# A nanobody against glutathione S-transferase

A phenylalanine, with a second one right beside it, is the landmark of this site on a glutathione S-transferase from Pseudomonadota. All structures and outcomes here are computed, not measured: each effect reflects how a model rates the interface it predicts.

Target: MSTPTTPILFYYAPNACSLAAHIVLRETGLDFEPVRIDLATRRTEGGEDYAAIHAKGYVPALVLEDGRLLSENTALLDWLSQRTAPLRPTGDWARTRQLELLSFLSTQLHKPFVRLFFEEDAAQRRALVEELGGRFDWLTRQLGASQYLLDDRYGVADALLYVLLRWAMMLELPLAPALRAHGARIEARPASRAALAREGLEPVWAG

Starting nanobody: QVQLVESGGGLVQPGRSLRLSCAASGYIFKLNPMAWYRQAPGKQRELVASISDRGKADYADSVKGRFTISRDNGKNTVYLQMNSLKPEDTAVYYCNVMNFPYWGQGTQVTVSS

Backbone model:
């Protein structure tokens, strides 16, 4: 079999933040092989020890065609944004703004969401929900009248926001109409639908 | 703080049934997919069945048609109904919050005459 020995390998887990990188990979059109990780056992779908591939054991991760490992969602998404012209920010300032958005989404939304999934104390839950609400308000202002977060063009920050909006819908958190529309818009894209299907996930905006 | 307590295991003859239960606490049960794993002596822990937060079930090929996973969000409990048990099903069974490394002590299922 003449299978390339150096395809991009994409390590992911269903329902994890790695879905953003999965969607972006499909938006790039790059040739990649998705490899599911069972984070409970730390093994690949083929039974291999994931720690031998990526010592920290987190998803997402890429093994590039030349064998280099790239991890950390924000770095991985930035790298992907440079692989194809439709995703590439126009100029240095736009790329810096993309990094600002990716950092905000990762530290100010993603991390509190993980806490919220496991917080049973009612007062702490209310505080987390209020915190997230304020950060969603900031994102609503950043979106404004645009369809996408940066320069009114689909970009990697939109894919990451989409994953977080999926979680907000699952938790039944309040979302401004513009953010709900943004989530629906990203989910409807062919790359998003293909990533969901490959991961065995159902769309949240089924209507 | 996540706690998972499996129960319902035992010694049964081939062809019989068991129903396993997993009481869960320390997280928002209704919003998280749940799974059952098993580990036979000398083998790696393997996924047996999973159930999404919306109730969509998926099964390993070796148990399809014989096992049924279900959940009761009111009781924070996930179940595994195991019918037509075979000696190959002998294992310690663990429930798990899918994609997180939270494990209880498990419950032993032994299928033997």
């Amino acid at each position: 079999m003449s299978t390339p020995t150096t395809p991009i390998l994409f390590y992911y887990a269903p329902n994890a933040c790695s879905l953003a990188a999965h969607i972006v990979l499909r938006e790039t059109g790059l040739d990649f092989e998705p490899v599911r990780i069972d984070l409970a056992t730390r093994r690949t779908e083929g039974g291999e020890d994931y720690a031998a591939i990526h010592a920290k054991g987190y998803v997402p991760a890429l093994v590039l065609e030349d064998g280099r490992l790239l991890s950390e969602n924000t770095a991985l998404l930035d790298w992907l944004s440079q692989r194809t012209a439709p995703l590439r920010p126009t100029g240095d300032w736009a790329r810096t703004r993309q990094l600002e958005l990716l950092s905000f989404l990762s530290t100010q939304l993603h991390k509190p969401f993980v806490r919220l999934f496991f917080e049973e104390d009612a007062a702490q839950r209310r505080a987390l929900v209020e915190e997230l609400g304020g950060r969603f308000d900031w994102l609503t202002r950043q979106l404004g009248a645009s369809q996408y977060l940066l320069d009114d063009r689909y970009g990697v920050a939109d894919a990451l926001l989409y994953v977080l909006l999926r979680w907000a819908m699952m938790l039944e958190l309040p979302l401004a109409p513009a953010l709900r529309a943004h989530g629906a818009r990203i989910e409807a894209r062919p790359a998003s639908r293909a990533a969901l299907a490959r991961e065995g996930l159902e769309p949240v905006w089924a209507g | 703080q996540v706690q998972l307590v499996e129960s319902g295991g035992g010694l049964v003859q081939p062809g019989r049934s068991l129903r396993l239960s997993c009481a869960a606490s320390g997280y928002i049960f209704k919003l998280n997919p749940m799974a059952w794993y098993r580990q036979a002596p000398g083998k790696q822990r393997e996924l047996v069945a999973s159930i999404s937060d919306r109730g969509k079930a998926d099964y390993a090929d070796s148990v399809k048609g014989r096992f049924t996973i279900s959940r009761d969000n009111g009781k924070n409990t996930v179940y595994l109904q195991m019918n037509s048990l075979k000696p190959e099903d002998t294992a310690v069974y663990y429930c798990n919050v899918m994609n997180f490394p939270y494990w209880g002590q498990g419950t032993q299922v032994t299928v033997s005459s």

Numbering is sequential along each chain, not by an antibody scheme. Replacements are always in the binder, and each candidate is compared with the parent sequence, the best design so far.

## CDR1 and the target's helices

Q: The starting nanobody has no reliable pose, so its Asn32 has no known partners. What does N32M do?

A: Predicted binding is stronger, and N32M is kept. Met32 only grazes target Phe118, too little to explain the gain.

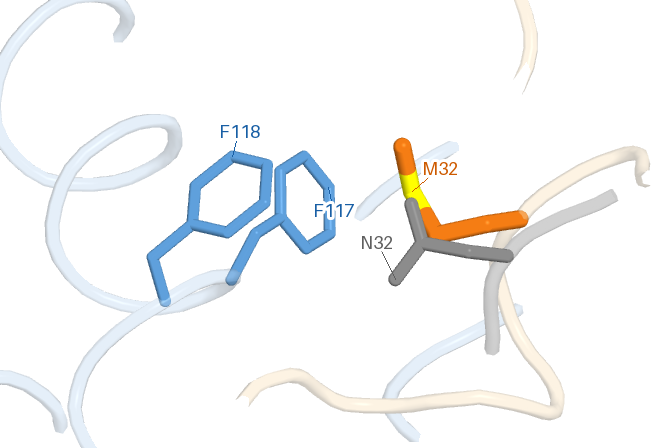
N32M near target Phe117 and Phe118, with the old side chain gray, the new one orange and target residues blue. Only one of the repeated predictions is pictured each time, with dashes for its possible hydrogen bonds; the discussion ignores those that don't recur across predictions.

Q: Binder Leu31 rests on target Met170 and Leu171, while Ser52 has no steady partner. How does L31I/S52T compare?

A: It scores above the parent sequence, and both replacements stay. Ile31 lies against target Phe117 and Leu171, Thr52 has no settled contact, and binder Ile28 reaches target Leu116. Isoleucine's branching may suit this hydrophobic patch, though neither replacement is tested alone.

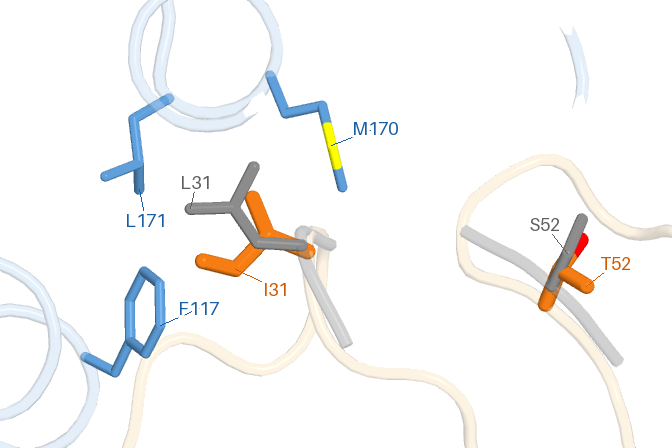
L31I/S52T with target Phe117, Met170 and Leu171.

## Across the three CDRs

Q: Binder Tyr27 leans on target Phe118, Arg54 skims Glu202 and its neighbors, and Asn99 meets Leu39 and hydrogen-bonds to the Pro14 backbone. What follows from Y27R/R54N/N99G?

A: Predicted affinity is higher, and all three carry forward. The pose shifts: Arg27 forms a backbone-to-backbone hydrogen bond with target Phe117 and lies along Leu171 and Arg125, despite the latter's like charge. Asn54 rests on Glu202, Gly99 makes little contact, and binder Ile31 bonds through its backbone to target Asn15. Better seating of CDR1 may be the reason.

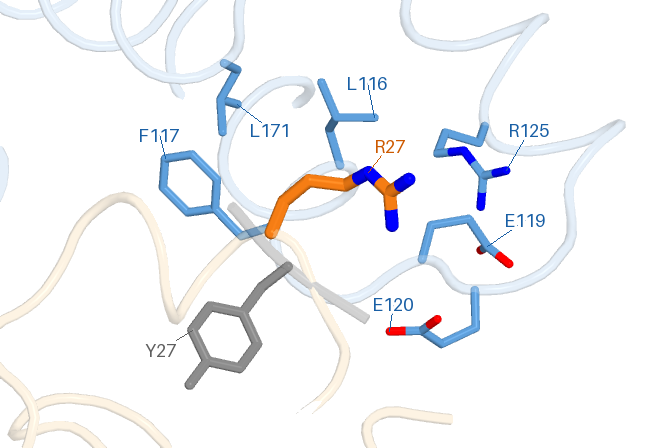
Y27R near target Phe117, Arg125 and Leu171, with the old binder laid onto the new pose.

Q: Binder Asp53 forms a salt bridge with target Arg166, Met98 lies on Arg36 and Asp38 and pairs backbones with Leu39, and Pro101 has no steady partner. What about D53N/M98L/P101L?

A: Predicted binding is much weaker. Asn53 and Leu101 only brush the target, while Leu98 touches Pro14 and Asp38. Losing the salt bridge and backbone bond together may be costly.

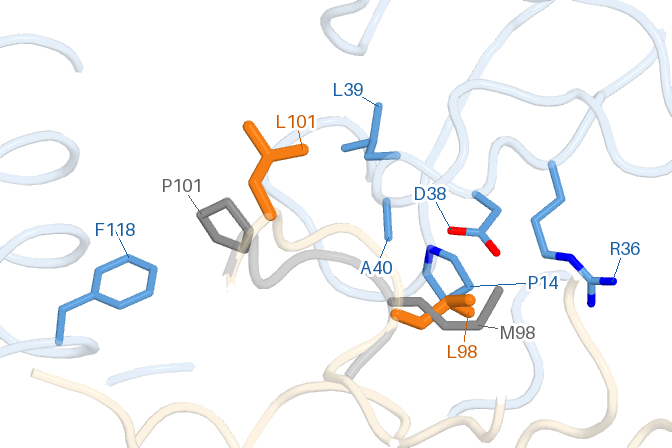
M98L and P101L near target Pro14, Arg36, Asp38 and Leu39.

Q: R27Y/D53K/P101V changes the binder arginine on target Phe117, the aspartate paired with Arg166 and the proline without a partner. How does it fare?

A: It scores far below the parent sequence. Tyr27 keeps the backbone bond and similar packing, while Lys53 and Val101 make only glancing contact. A positive lysine where aspartate faced Arg166 is a plausible culprit.

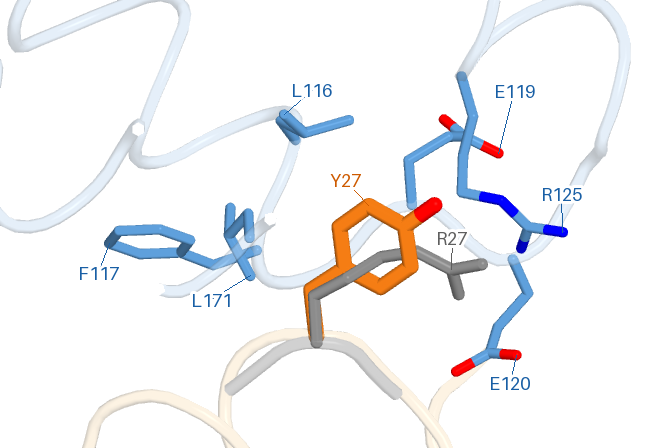
R27Y beside target Leu116, Phe117, Arg125 and Leu171.

Q: Binder Ile28 touches both target phenylalanines and pairs backbones with Phe117, Phe100 sits on Phe118, and Asp53 holds Arg166. Does I28L/D53H/F100V matter?

A: Predicted affinity is about the same, so the parent sequence stays. Leu28 and Val100 keep the packing, and His53 settles on target Met170. Several polar links go, including the backbone bond at 28, and the new packing may offset them.

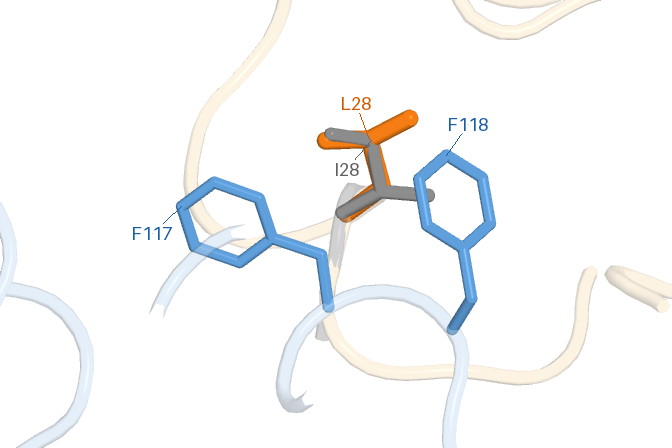
I28L against target Phe117 and Phe118.

Q: Binder Pro33 rests on target Pro14, and Asp53 and Asp58 form salt bridges with Arg166 and Arg36, respectively. Where does P33N/D53E/D58E land?

A: It scores roughly level and is not adopted. Asn33 finds no steady partner, Glu58 keeps the Arg36 bridge, and Glu53 lies on Met170. The Arg166 bridge thus appears dispensable.

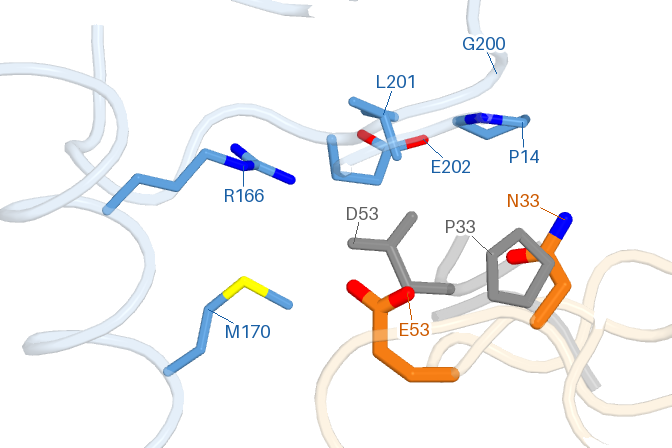
D53E and P33N near target Pro14, Arg166 and Met170.

Q: Binder Gly26 hydrogen-bonds through its backbone to target Glu120, Ile28 sits on the phenylalanine pair, and Asn96 grazes Ala40. What happens with G26F/I28E/N96S?

A: Predicted binding is far weaker, and the model finds no reliable pose. A charge against aromatic rings, or bulk in place of flexible glycine, could unseat CDR1.

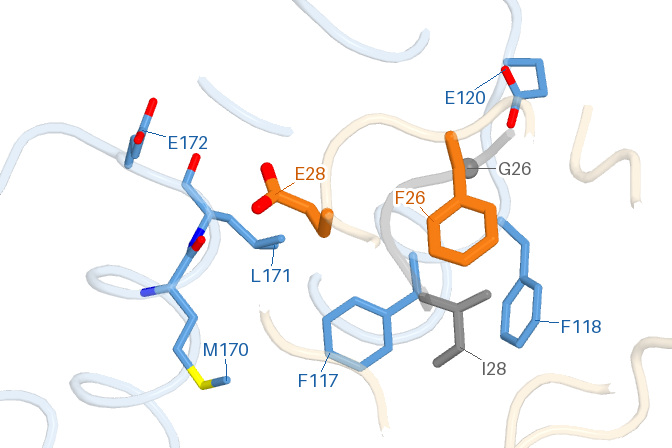
I28E and G26F near target Phe117, Phe118 and Glu120, with the variant laid onto the earlier design's pose.

## The target's Pro14 loop, strand and phenylalanine pair

Q: P33Y/D58N replaces the binder proline on target Pro14 and the aspartate bridging to Arg36. What is the effect?

A: Predicted affinity is lower. Tyr33 stays on Pro14 and hydrogen-bonds to Asp38, but Asn58 hardly reaches Arg36. Binder Arg27 loses its backbone bond and Ile31 leaves target Trp167, suggesting a loosened CDR1.

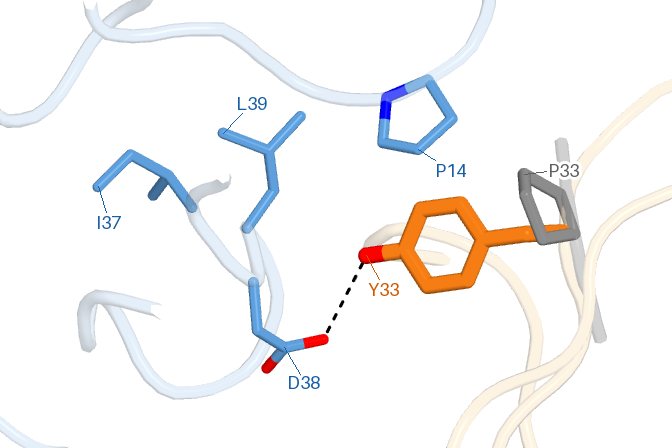
P33Y with target Pro14, Asp38 and Leu39.

Q: With binder Ile28 on the target phenylalanines and Asp53 on Arg166, how does I28L/D53V do?

A: It scores far below the parent sequence. Leu28 keeps the packing without the backbone bond, Val53 rests on Met170, and links to target Glu120 and Arg36 disappear. I28L/D53H/F100V has similar losses yet holds level, so the contacts do not explain the size of this drop.

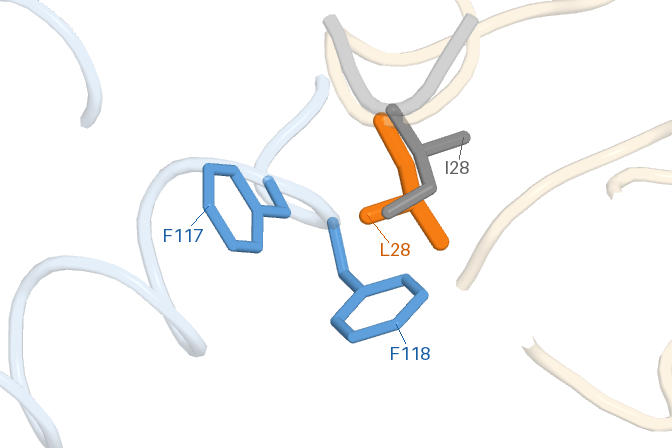
I28L beside target Phe117 and Phe118.

Q: Binder Gly26 bonds to target Glu120, Asp58 pairs with Arg36, and Val97 skims Ala40. What comes of G26W/D58L/V97Y?

A: Predicted binding is weaker. Trp26 and Tyr97 both reach Phe118, binder Val2 leaves it, and Leu58 has no steady partner. The added rings apparently fail to repay the lost polar links.

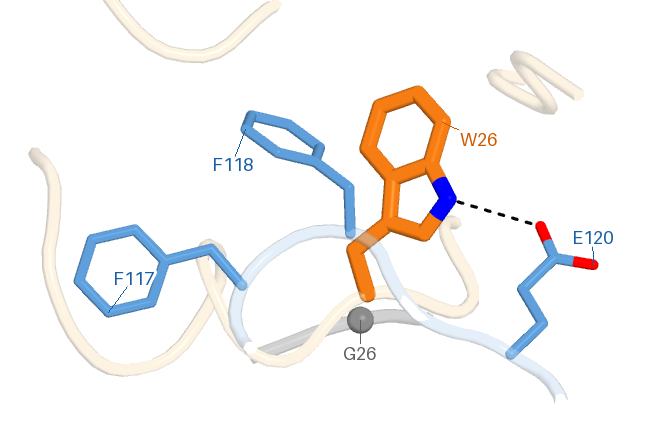
G26W near target Phe117, Phe118 and Glu120.

Q: What does P33Y do alone, replacing the binder proline that rests on target Pro14?

A: Predicted affinity is lower. Tyr33 keeps Pro14 and bonds to Asp38, but binder Met98 loses its backbone pairing with target Leu39. The trade seems unfavorable in this parent sequence.

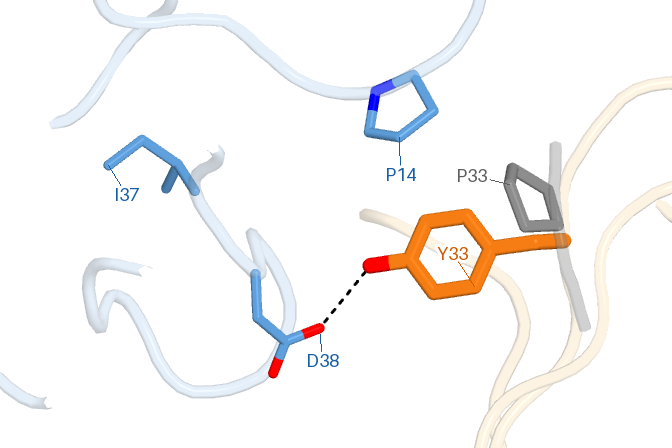
P33Y beside target Pro14, Ile37 and Asp38.

Q: Binder Ile28 and Met98 pair backbones with target Phe117 and Leu39, respectively, and pack nearby. How does I28M/M98R compare?

A: It scores far lower, with no dependable pose. Arginine may be repelled by target Arg36, or flexible methionine may brace CDR1 poorly.

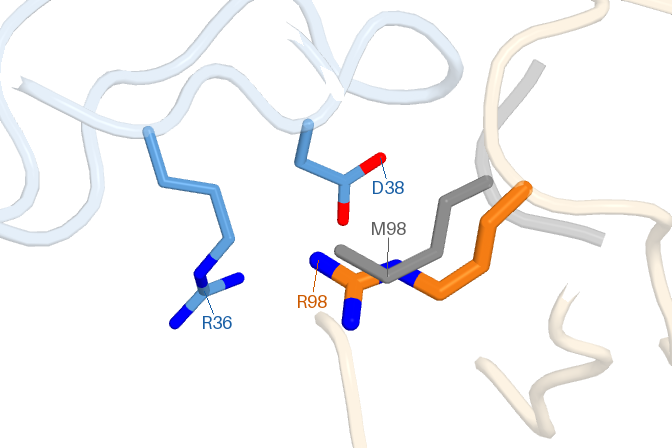
M98R with target Arg36 and Asp38.

Q: And P33I, which puts a branched side chain where binder proline meets target Pro14?

A: Predicted binding is weaker. Ile33 still touches Pro14, so the contacts offer no explanation. Proline's rigidity may help shape the loop.

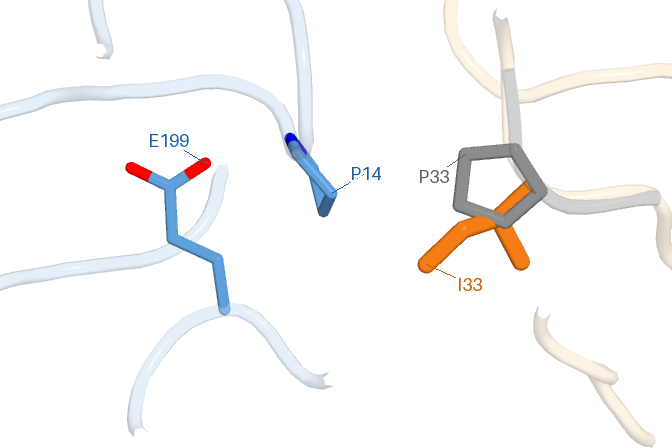
P33I near target Pro14 and Glu199.

Q: Binder Pro33, Asp53 and Asp58 meet target Pro14, Arg166 and Arg36, respectively. What does P33Y/D53V/D58N give?

A: It scores above the parent sequence and takes its place. Tyr33 rests on Pro14 and hydrogen-bonds to Asp38 and the Leu39 backbone, Val53 lies on Met170, and Asn58 hydrogen-bonds to Arg36. Binder Tyr37 and Leu47 add packing, though Met98 loses its backbone bond. Only D53V separates this candidate from the lower-scoring P33Y/D58N, so valine helps in this setting, perhaps by letting the other two settle.

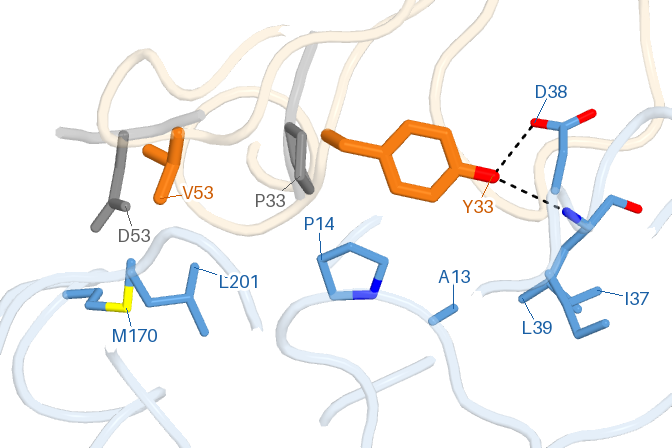
P33Y and D53V with target Pro14, Asp38, Leu39 and Met170.

Q: Binder Gly26 bonds to target Glu120, Ile31 touches Phe117, Trp167, Met170 and Leu171, and Tyr33 links Pro14, Asp38 and Leu39. What about G26R/I31L/Y33W?

A: Predicted affinity is much lower. Arg26 gains a salt bridge to Glu120, but Leu31 retains only Met170, and Trp33 trades tyrosine's hydrogen bonds for one to the Glu199 backbone. Binder Arg27 also loses its backbone bond, so CDR1 probably sits less snugly.

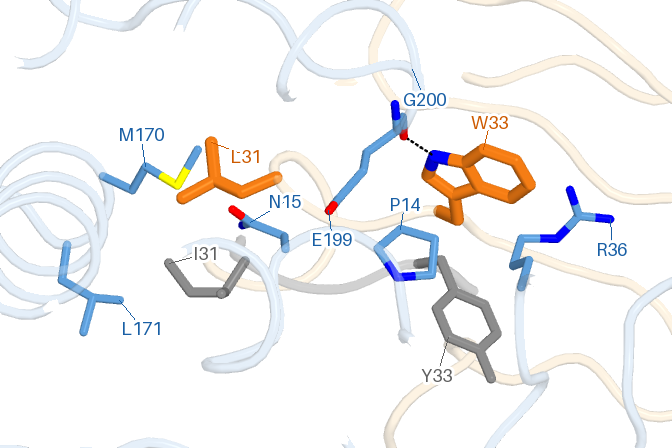
I31L and Y33W near target Pro14, Met170, Leu171 and Glu199.

## What the target wants

The best design carries Y27R/L31I/N32M/P33Y/S52T/D53V/R54N/D58N/N99G. It scores far above the start and has a confidently predicted interface.

Final nanobody: QVQLVESGGGLVQPGRSLRLSCAASGRIFKIMYMAWYRQAPGKQRELVASITVNGKANYADSVKGRFTISRDNGKNTVYLQMNSLKPEDTAVYYCNVMGFPYWGQGTQVTVSS

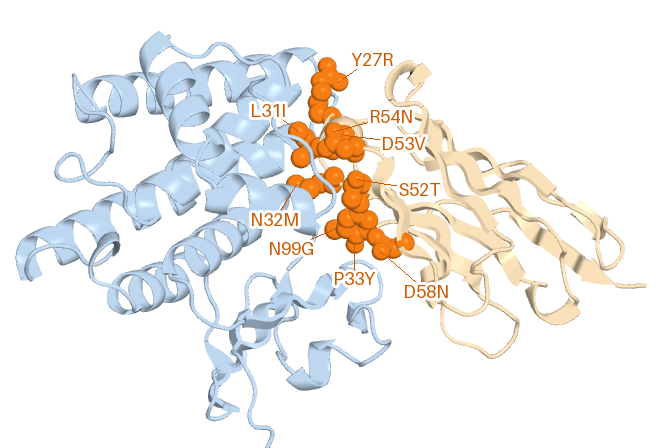
The final complex, with the target pale blue, the binder pale orange and side chains that differ from the start as orange spheres.

The predictions favor a hydrophobic CDR1 held by backbone hydrogen bonds. Binder Ile28 covers target Phe117 and Phe118, Ile31 fits among Phe117, Trp167, Met170 and Leu171, and Met32 lies on Asn15, Ala16 and Trp167. Binder Arg27 and Ile28 pair backbones with Phe117, while Gly26 bonds to Glu120.

Around the target's Arg36 and Asp38, they favor neutral hydrogen-bonding side chains, binder Asn58 and Tyr33, but only as tested with nonpolar Val53 on target Met170. Without that valine, proline at 33 scores better than tyrosine. Binder Met98 supplies packing on target Leu39.

The predictions discourage bulk at binder position 26, charge at 28, lysine at 53, tryptophan at 33 and replacing Met98, although each is seen only alongside other changes. Salt bridges are a poor guide here: the best design gives up two, and a candidate that gains one scores far lower.